# Designing a helical binder for a SPOR domain: grease among the arginines

The target is a SPOR domain-containing protein from Rhodobacterales, a member of a family best known for binding bacterial cell-wall peptidoglycan. The chosen site poses a mixed chemical problem. Hydrophobic side chains, among them Phe59, Ile70, Val81, Ile88 and Val90, sit close to a scatter of positive charges: Arg14, Arg61, Arg63, Arg74 and Arg84. Exposed backbone around Ala82, Cys87 and Pro89 also offers hydrogen bonds. A binder has to cover the grease, answer the charge and satisfy the backbone, all at once.

The structures and the verdicts on binding alike are computed from predicted models; nothing here has been measured.

Target sequence: MQDVDPDTIPAGTRLVQLGAYDSPDVAKQEWDRLAARFGDYLAGKSRVIQLAESGGRNFYRLRAMGFADINDSRRFCSALVAERAECIPVSAK

The binder is a 71-residue helical miniprotein that meets the site with its helices 2 and 3. Each round below tests one or two swaps on the running best, the strongest design so far.

Starting binder sequence: DLPLSDDVLKAIEEFVENTDPKSPEEMFAAIREGTKVVAKKFGLSDKDEHKAYVEIHAKFVDKQLAAEAAQ

Modelled complex:
């Protein structure tokens, strides 16, 4: 598992968002749960934990990096969503 | 005993569009909540609720990606 600093990710990079959490520790726990469930899909993906703000509140986005194109990220999310996990393709800003 | 009809999918789609989500978090919440509300209204089984969620999720993902491409 490789952590990537969100500030180093070029704009337009294709990611997926796996969830949003109140702390980085919760986001890391969720990554571990997803890796246990979806090891084949998450193998070779980088973990990205990104601080975000909405309505004056801070929270942490759990994202994955390492997708070759839009179809790759869409298929990844389709597989997770079919198994009742959260996933939305997103682009780095 | 309703199969996935256009009425179910359209109702969920309308819920999400009326919510007007502005972020991935809001999109997730709108799709999840819209599916839940409509599933109760139409008496969907857990299996059909999940099927509806998957279909609506894919539709809004495609809309989001198309909008980003048009930028």
């Amino acid at each position: 598992m490789q952590d990537v600093d969100p500030d180093t990710i070029p704009a337009g990079t294709r990611l997926v968002q796996l969830g949003a959490y109140d702390s980085p520790d919760v986001a890391k726990q969720e990554w571990d749960r997803l890796a246990a469930r979806f090891g084949d899909y998450l193998a070779g993906k980088s973990r990205v934990i990104q601080l975000a703000e909405s309505g004056g509140r801070n929270f942490y986005r759990l994202r994955a990096m390492g997708f070759a194109d839009i179809n790759d990220s869409r298929r990844f999310c389709s597989a997770l969503v079919a198994e009742r996990a959260e996933c939305i393709p997103v682009s780095a800003k | 005993d309703l199969p996935l009809s256009d009425d179910v999918l359209k109702a969920i789609e309308e819920f999400v569009e009326n919510t007007d989500p502005k972020s991935p978090e809001e999109m997730f919440a709108a799709i999840r909540e819209g599916t839940k509300v409509v599933a109760k209204k139409f008496g969907l089984s857990d299996k059909d609720e999940h099927k509806a969620y998957v279909e609506i999720h894919a539709k809004f993902v495609d809309k989001q990606l198309a909008a980003e491409a048009a930028q």

## V54I/L65F

Both positions are on helix 3 of the binder. Val54 rests against the target's Val81, and Leu65 covers Ile70. Both swaps keep the side chains hydrophobic but make them larger.

Judged against the running best, V54I/L65F is predicted to confer diminished binding, so the starting design carries on. Ile54 now touches Ala82 instead of Val81, while Phe65 reaches Ile70, Arg74 and Pro89. Phe65 gains neighbors without any gain in rank; perhaps the added bulk fits poorly, though the pair can't say which swap matters.

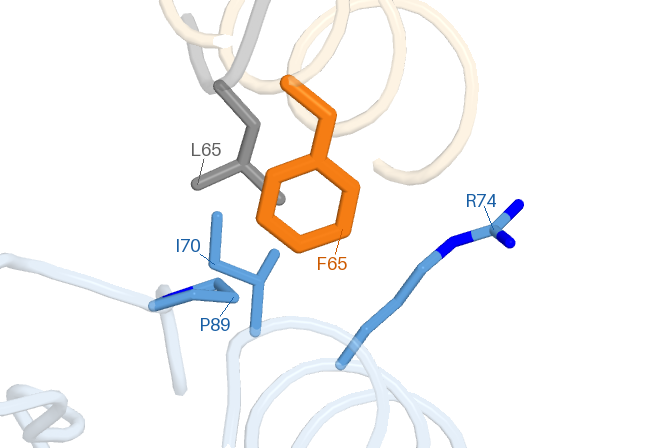
With the old side chain in gray, the new one in orange and the target in blue, L65F is shown near Ile70, Arg74 and Pro89. Throughout, dashed lines are the polar contacts of just the one model drawn; the discussion ignores those that don't recur across predictions.

## D46L/V61D

Asp46, early in the binder's helix 3, forms a salt bridge with the target's Arg84. Val61, farther along the same helix, sits against Pro89. One swap removes a negative charge and the other introduces one.

Basically, D46L/V61D pushes predicted binding sharply downward, and the running best is unchanged. Leu46 has no lasting contact, and Asp61 still meets Pro89. On helix 2, Pro24 loses Gln17 and Met27 loses Ile88. A likely reason is that leucine can't pair with Arg84's charge, but V61D may contribute just as much.

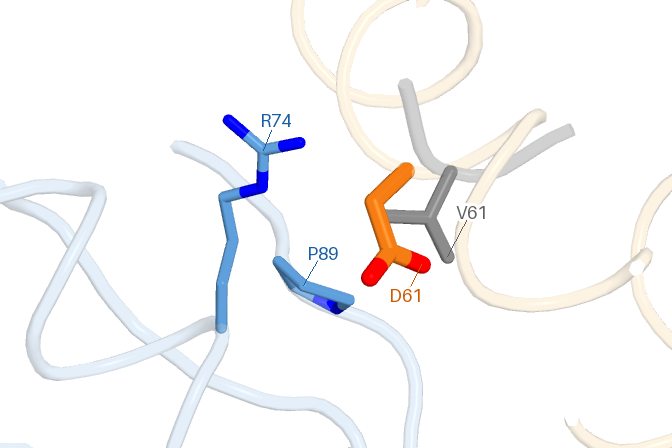
V61D beside the target's Arg74 and Pro89.

## H50Q

His50 is on the binder's helix 3. Its side chain hydrogen-bonds to the backbone of Ala82 and also lies against Ala82 and Arg84. Glutamine is polar too, but flexible and without the ring.

Change: H50Q. Effect on the binder's predicted hold on the target: looser. The running best keeps His50. Gln50 actually bonds to the backbone of both Val81 and Ala82 and stays against Arg84. Elsewhere, though, the binder's Gln64 loses its hydrogen bond to the backbone of Pro89, which may offset the local gain.

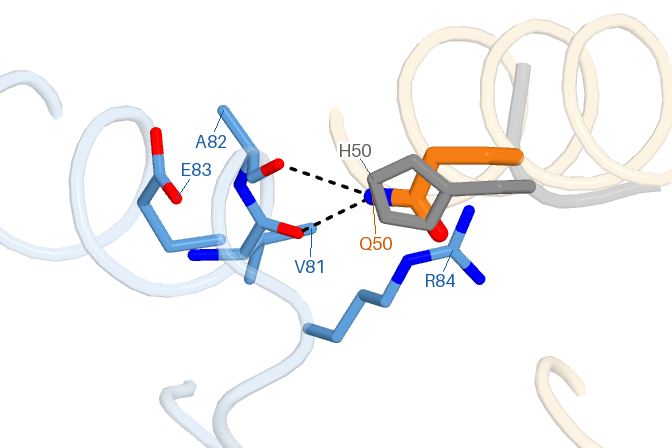
H50Q near the target's Val81, Ala82, Glu83 and Arg84.

## D46Y/Q64Y

Asp46 is the salt-bridge partner of Arg84. Gln64, near the end of the binder's helix 3, uses its side chain to hydrogen-bond to the backbone of Pro89. Both become tyrosine, large and aromatic with one hydroxyl.

Judged against the running best, D46Y/Q64Y is expected to bind less well, and it is set aside. Tyr46 still hydrogen-bonds to Arg84 and lies against it. Tyr64 makes only faint contact with Ile88, Pro89 and Val90, although Leu65 gains Pro89. The losses of a charge pair and a backbone bond are plausible causes, not separable here.

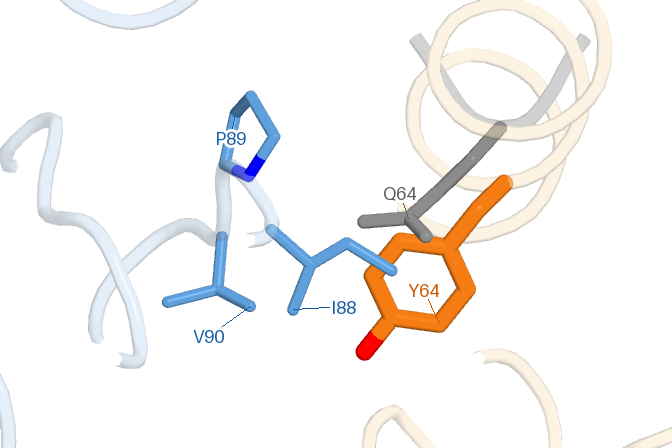
Q64Y near the target's Ile88, Pro89 and Val90.

## E25W/Q64Y

Glu25, at the start of the binder's helix 2, hydrogen-bonds to Gln17, forms a salt bridge with Arg61 and lies against Ala20, Phe59 and Arg61. Gln64 holds the backbone of Pro89, as before.

Basically, E25W/Q64Y pushes predicted binding downward, so neither swap is kept. Trp25 spreads over Gln17, Gly19, Ala20 and Ile88, while Tyr64 only grazes Pro89 and Val90. Leu65 gains Pro89, but Pro24 loses Gln17 and Val90, and Met27 loses Ile88. Tryptophan brings surface but no charge for Arg61, a possible part of the cost.

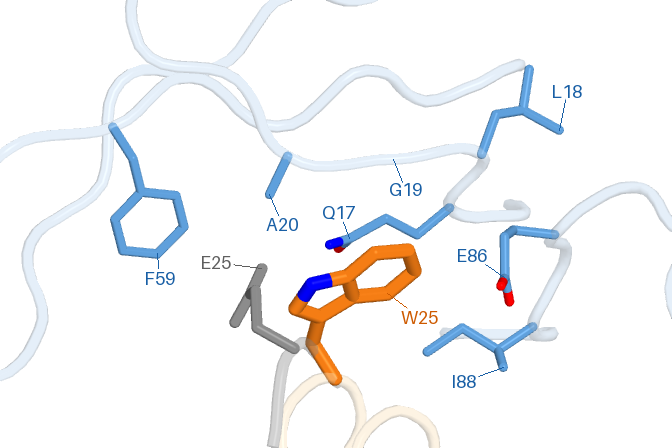
E25W among the target's Gln17, Leu18, Gly19, Ala20, Phe59, Glu86 and Ile88.

## E68S

Glu68 lies near the end of the binder's helix 3, where it has only a slight contact with the target's Ser91. Serine is much shorter and uncharged.

Change: E68S. Effect on the binder's modelled hold on the target: looser. Glu68 remains in the running best. Ser68 has no lasting contact, and nearby Gln64 loses its hydrogen bond to the backbone of Pro89. Losing a negative charge may also matter near a surface this rich in arginine.

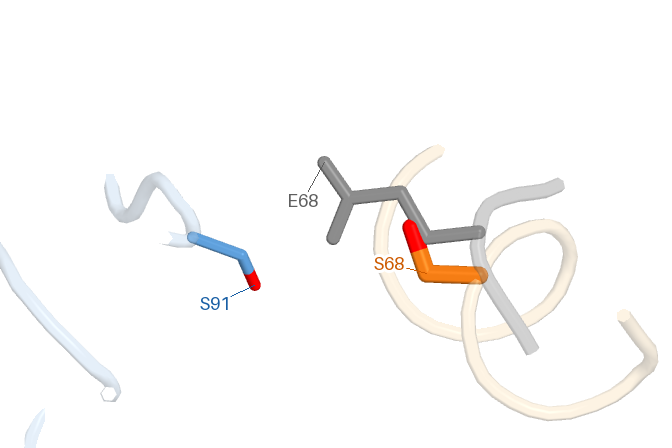
E68S near the target's Ser91.

## E25K/D46S

Both positions carry negative charge in the running best: Glu25 pairs with Arg61 and also engages Gln17, Ala20 and Phe59, while Asp46 pairs with Arg84. Lysine reverses the charge at 25; serine removes it at 46.

Judged against the running best, E25K/D46S is predicted to bind far more weakly, and the design reverts. Lys25 just brushes Phe59, and Ser46 just brushes Arg84. The binder's Arg32 gains a salt bridge with Glu86, but Pro24 loses Gln17 and Val90, and Met27 loses Ile88. The likeliest reason is the loss of two charge pairs with arginines.

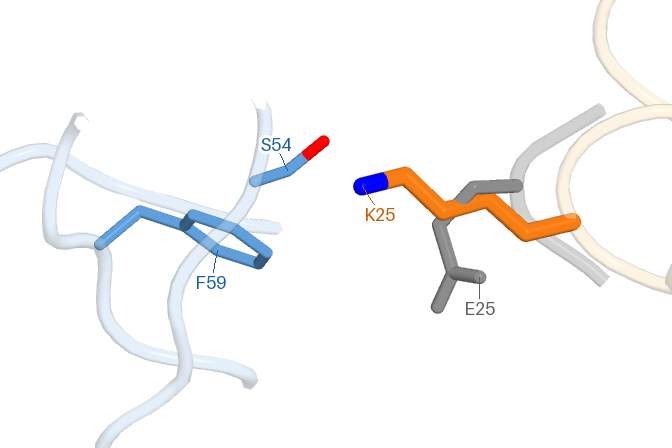
E25K near the target's Ser54 and Phe59, with the old binder laid onto the new pose.

## H50N

His50 again bonds to the backbone of Ala82 and rests on Ala82 and Arg84. Asparagine has the same amide group as glutamine on a side chain one carbon shorter.

Basically, H50N pushes predicted binding steeply downward, and His50 stays. Asn50 keeps the hydrogen bond to the backbone of Ala82 but loses its contact with the Ala82 and Arg84 side chains. The short side chain probably covers too little of the surface.

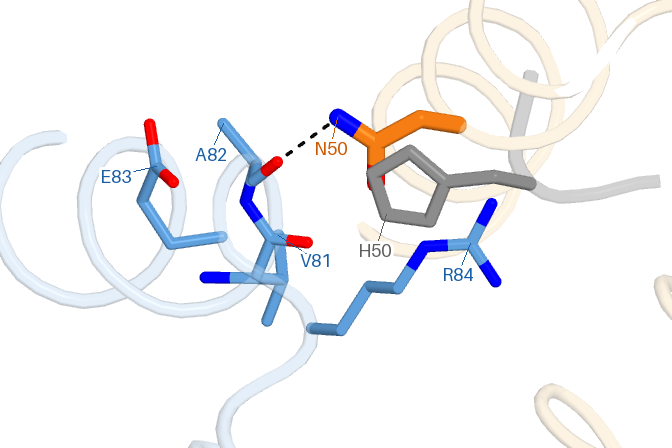
H50N near the target's Val81, Ala82, Glu83 and Arg84.

## D46W

Here position 46 changes alone. Asp46 has its salt bridge with Arg84; tryptophan offers a broad aromatic surface instead.

Change: D46W. Effect on the binder's predicted hold on the target: looser, with the running best untouched. Trp46 does lie against Arg84, so contact survives while the charge pair does not. That suggests the negative charge is worth more here than aromatic surface.

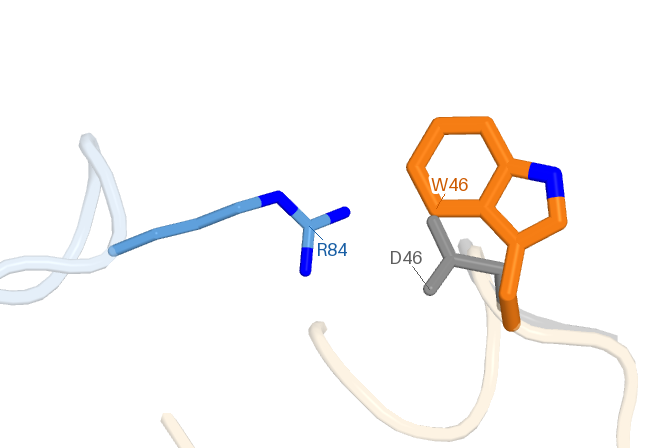
D46W beside the target's Arg84.

## P24Q

Pro24, at the start of the binder's helix 2, touches Gln17 and Val90. Glutamine is longer, polar and more flexible.

Judged against the running best, P24Q is expected to confer no real change in binding, and without a gain it isn't carried forward. Gln24 moves to Ile88. Glu25 loses its packing against Arg61, Met27 loses Ile88, and Phe28 loses Glu86. So many lost contacts would suggest a penalty, and the contacts don't explain why none appears.

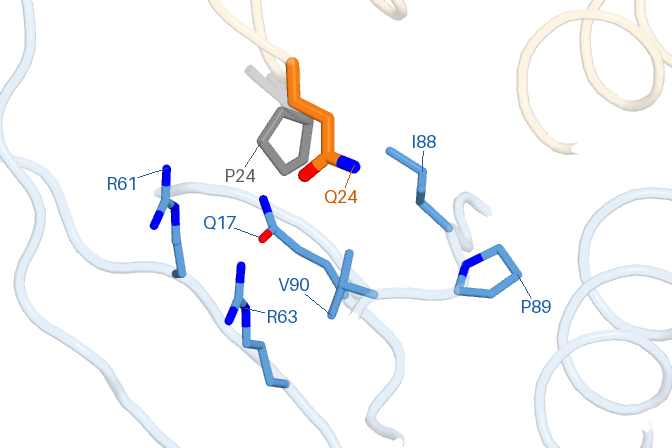
P24Q among the target's Gln17, Arg61, Arg63, Ile88, Pro89 and Val90.

## E25Q

Glu25 holds Gln17, Ala20, Phe59 and Arg61, the last through a salt bridge. Glutamine has nearly the same size and shape but no charge, making this a clean test.

Basically, E25Q pushes predicted binding downward, so Glu25 is retained. Gln25 has only light contact with Gln17 and Arg63. Pro24 also loses Gln17 and Val90, and Met27 loses Ile88. With size almost constant, the missing negative charge is the natural suspect.

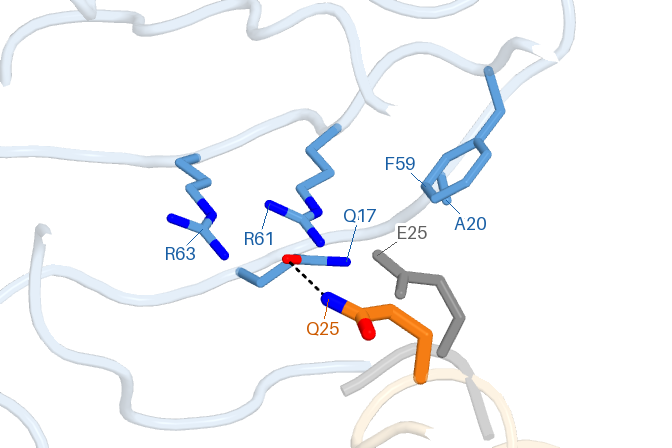
E25Q among the target's Gln17, Ala20, Phe59, Arg61 and Arg63.

## M27S/D46R

Met27, on the binder's helix 2, covers the target's Ile88, and Asp46 pairs with Arg84. Serine is small and polar; arginine turns the negative charge positive.

Change: M27S/D46R. Effect on the binder's computed hold on the target: looser. Both swaps are dropped. Ser27 scarcely meets Ile88, though the binder's Phe60 moves onto it, and Arg46 has no lasting contact. Arg46 would be expected to repel Arg84, but the lost methionine may matter too.

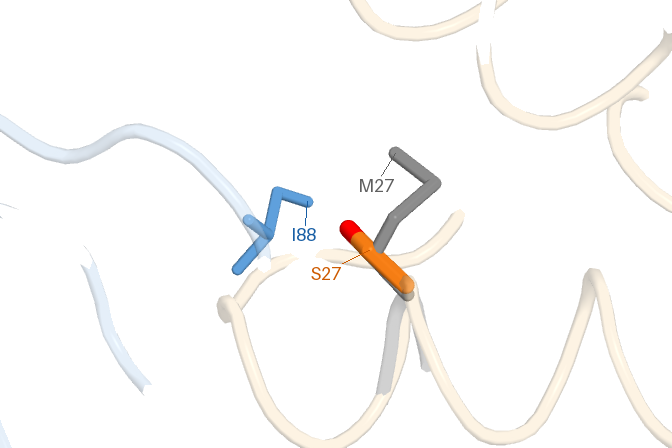
M27S beside the target's Ile88.

## F28W

Phe28, on the binder's helix 2, rests against Glu86. Tryptophan is also aromatic, but larger.

Judged against the running best, F28W is predicted to confer diminished binding, and Phe28 remains. Trp28 touches far more of the target: Gln17, Leu18, Gly19, Glu86, Cys87 and Ile88. Meanwhile Pro24 loses Gln17 and Met27 loses Ile88. The bulky ring may be displacing its neighbors' contacts.

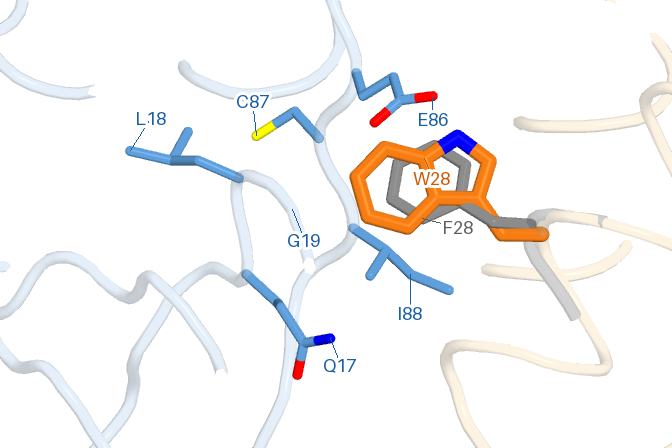
F28W among the target's Gln17, Leu18, Gly19, Glu86, Cys87 and Ile88.

## F28M/V54M

Phe28 sits on Glu86, and Val54, on helix 3, sits on Val81. Both become methionine, which is hydrophobic, unbranched and flexible.

Basically, F28M/V54M pushes predicted binding upward, and this double mutant becomes the running best. Met28 meets Glu86, Cys87 and Ile88, and Met54 meets Ala82. Arg32 gains a salt bridge with Glu86, while Glu25 loses its packing against Arg61 but not the salt bridge. Flexible methionines may settle more easily onto this uneven surface; the credit can't be divided between them.

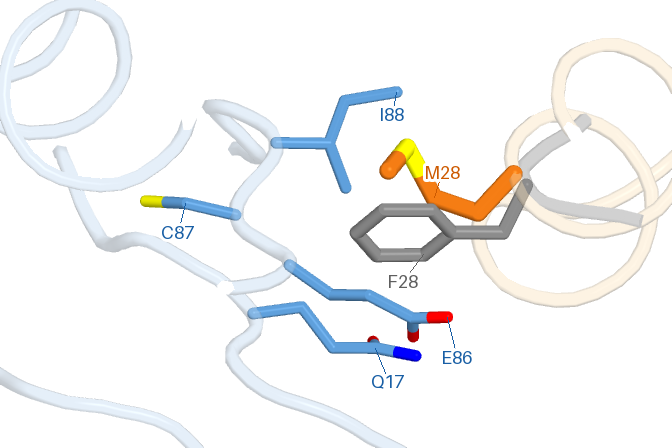
F28M near the target's Gln17, Glu86, Cys87 and Ile88.

## M28I/D62Q

In the new running best, Met28 touches Glu86, Cys87 and Ile88. Asp62, on helix 3, forms a salt bridge with Arg74. Isoleucine is branched and stiffer; glutamine is neutral.

Change: M28I/D62Q. Effect on the binder's predicted hold on the target: neither tighter nor looser, to any clear degree. The running best stands. Ile28 keeps Glu86 and Ile88, and Gln62 has only marginal contact with Arg74. Glu25 regains its packing on Arg61, but Arg32 loses its salt bridge. These gains and losses may roughly cancel.

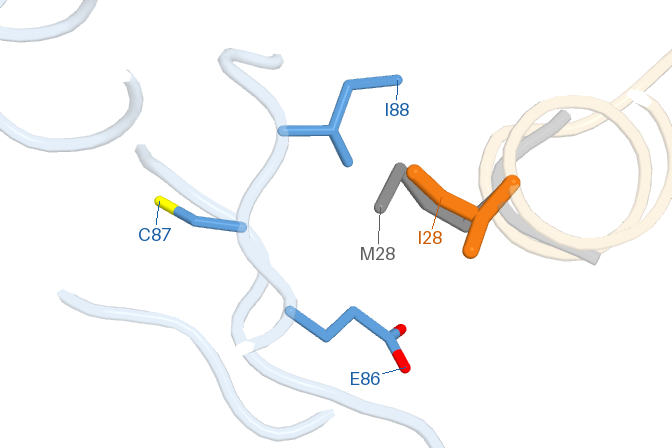
M28I near the target's Glu86, Cys87 and Ile88.

## E25D

Glu25 now hydrogen-bonds to Gln17, touches Phe59 and pairs with Arg61. Aspartate keeps the charge on a side chain one carbon shorter.

Judged against the running best, E25D is predicted to confer much weaker binding, so glutamate stays. Yet Asp25 shows the same three contacts, so they don't explain the drop. The shorter reach may strain the fit, but that is only a guess.

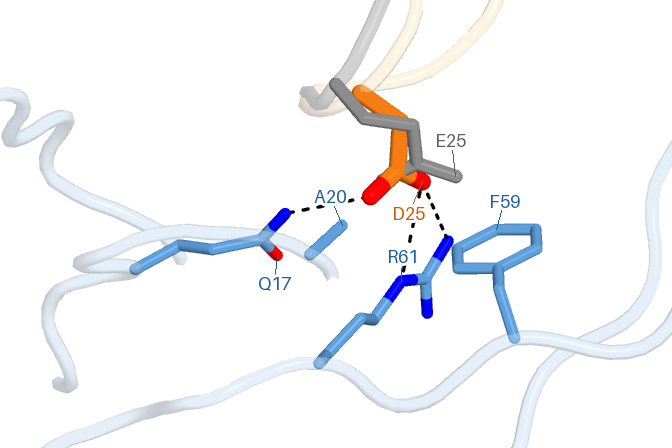
E25D among the target's Gln17, Ala20, Phe59 and Arg61.

## E25H/E26P

Glu25 has the contacts just described. Its helix 2 neighbor, Glu26, has a slight contact with Ser54. Histidine replaces the first and proline, a poor fit inside most helices, the second.

Basically, E25H/E26P pushes predicted binding strongly downward, and both glutamates are kept. His25 touches Gln17 and Ile88, and Pro26 has no lasting contact. Pro24 gains Phe59 but loses Val90. The lost salt bridge to Arg61 is one likely cause; proline's effect on the helix could be another.

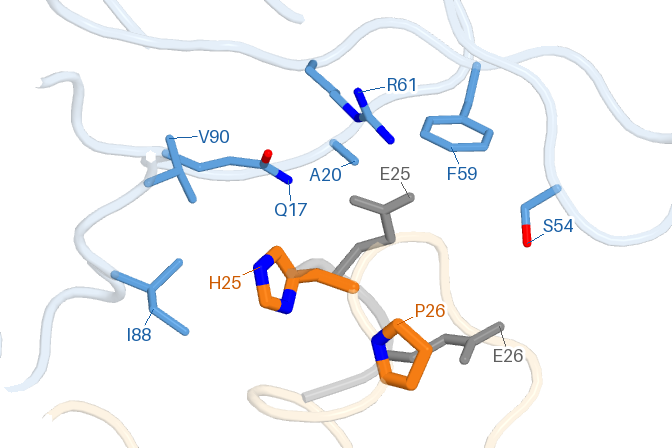
E25H/E26P among the target's Gln17, Ala20, Ser54, Phe59, Arg61, Ile88 and Val90.

## M27R/L65Y

Met27 covers Ile88 from helix 2, and Leu65 covers Ile70 from helix 3. Arginine adds a positive charge; tyrosine adds a ring and a hydroxyl.

Change: M27R/L65Y. Effect on the binder's modelled hold on the target: much looser. The running best is unchanged. Arg27 still meets Ile88, Tyr65 still meets Ile70, and Glu25 even regains Arg61, so the contacts don't account for the loss. Another positive charge facing an arginine-rich site may be unwelcome.

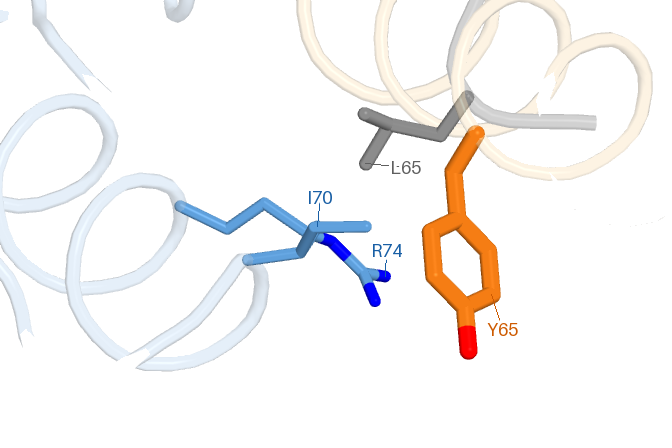
L65Y near the target's Ile70 and Arg74.

## H50Q, on the methionine background

His50 still bonds to the backbone of Ala82 and rests on Ala82 and Arg84. The swap to glutamine is familiar, but the binder around it now has Met28 and Met54.

Judged against the running best, H50Q is now predicted to confer improved binding, and it is carried forward. Gln50 again bonds to the backbone of Val81 and Ala82 and touches Arg84. This time Pro24 and Glu25 gain packing on Arg61, Met28 gains Gln17, and Gln64 keeps its bond to Pro89. The altered surroundings probably let glutamine's extra backbone bond pay off.

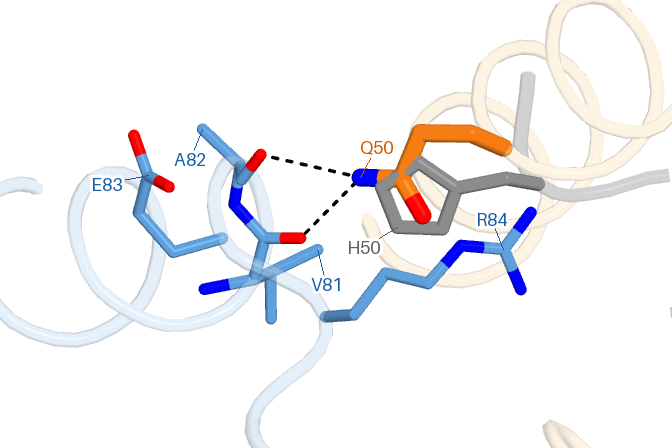
H50Q near the target's Val81, Ala82, Glu83 and Arg84, in the binder with Met28 and Met54.

## The overall best

The last running best is the overall best: the starting design with F28M, V54M and H50Q. It is predicted to bind far better than the start, with a confidently modelled interface.

Final binder sequence: DLPLSDDVLKAIEEFVENTDPKSPEEMMAAIREGTKVVAKKFGLSDKDEQKAYMEIHAKFVDKQLAAEAAQ

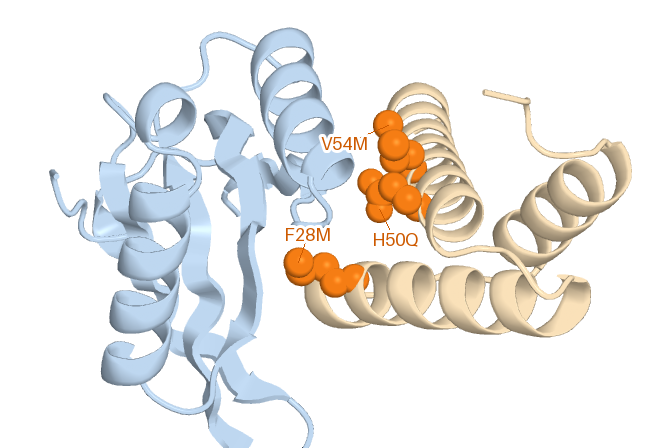
The whole final complex, with the target in pale blue, the binder in pale orange, and the side chains changed from the start, Met28, Gln50 and Met54, as orange spheres.

## What this target wants from a binder

The predictions favor a glutamate at binder position 25, facing Arg61 and Gln17. Every replacement there ranks lower, including the neutral look-alike and the shorter acid, so both charge and length seem to matter.

Around Ile88, Val81 and Ala82, they favor flexible hydrophobic side chains: Met27, Met28 and Met54. Tryptophan at 28 touches more and ranks lower, so contact alone is a poor guide. Isoleucine at 28 looks tolerable, though it was tested only alongside D62Q.

Position 50 wants a side chain that reaches the backbone of Val81 and Ala82. Glutamine does this best beside Met28 and Met54, but not in the original binder; asparagine appears too short.

Farther along helix 3, Leu65 suits Ile70 and Arg74 better than the aromatics tried, and Gln64 serves the backbone of Pro89 better than tyrosine, though those swaps always came with others. Glu68, which pairs with Arg14 in the final model, is also worth keeping. Asp46 outranks tryptophan in the original binder, but its bridge to Arg84 is absent from the final interface, so its role there is less certain.

What to avoid is added positive charge facing the arginines, oversized rings that disturb neighboring contacts, and trading a charge pair for mere surface.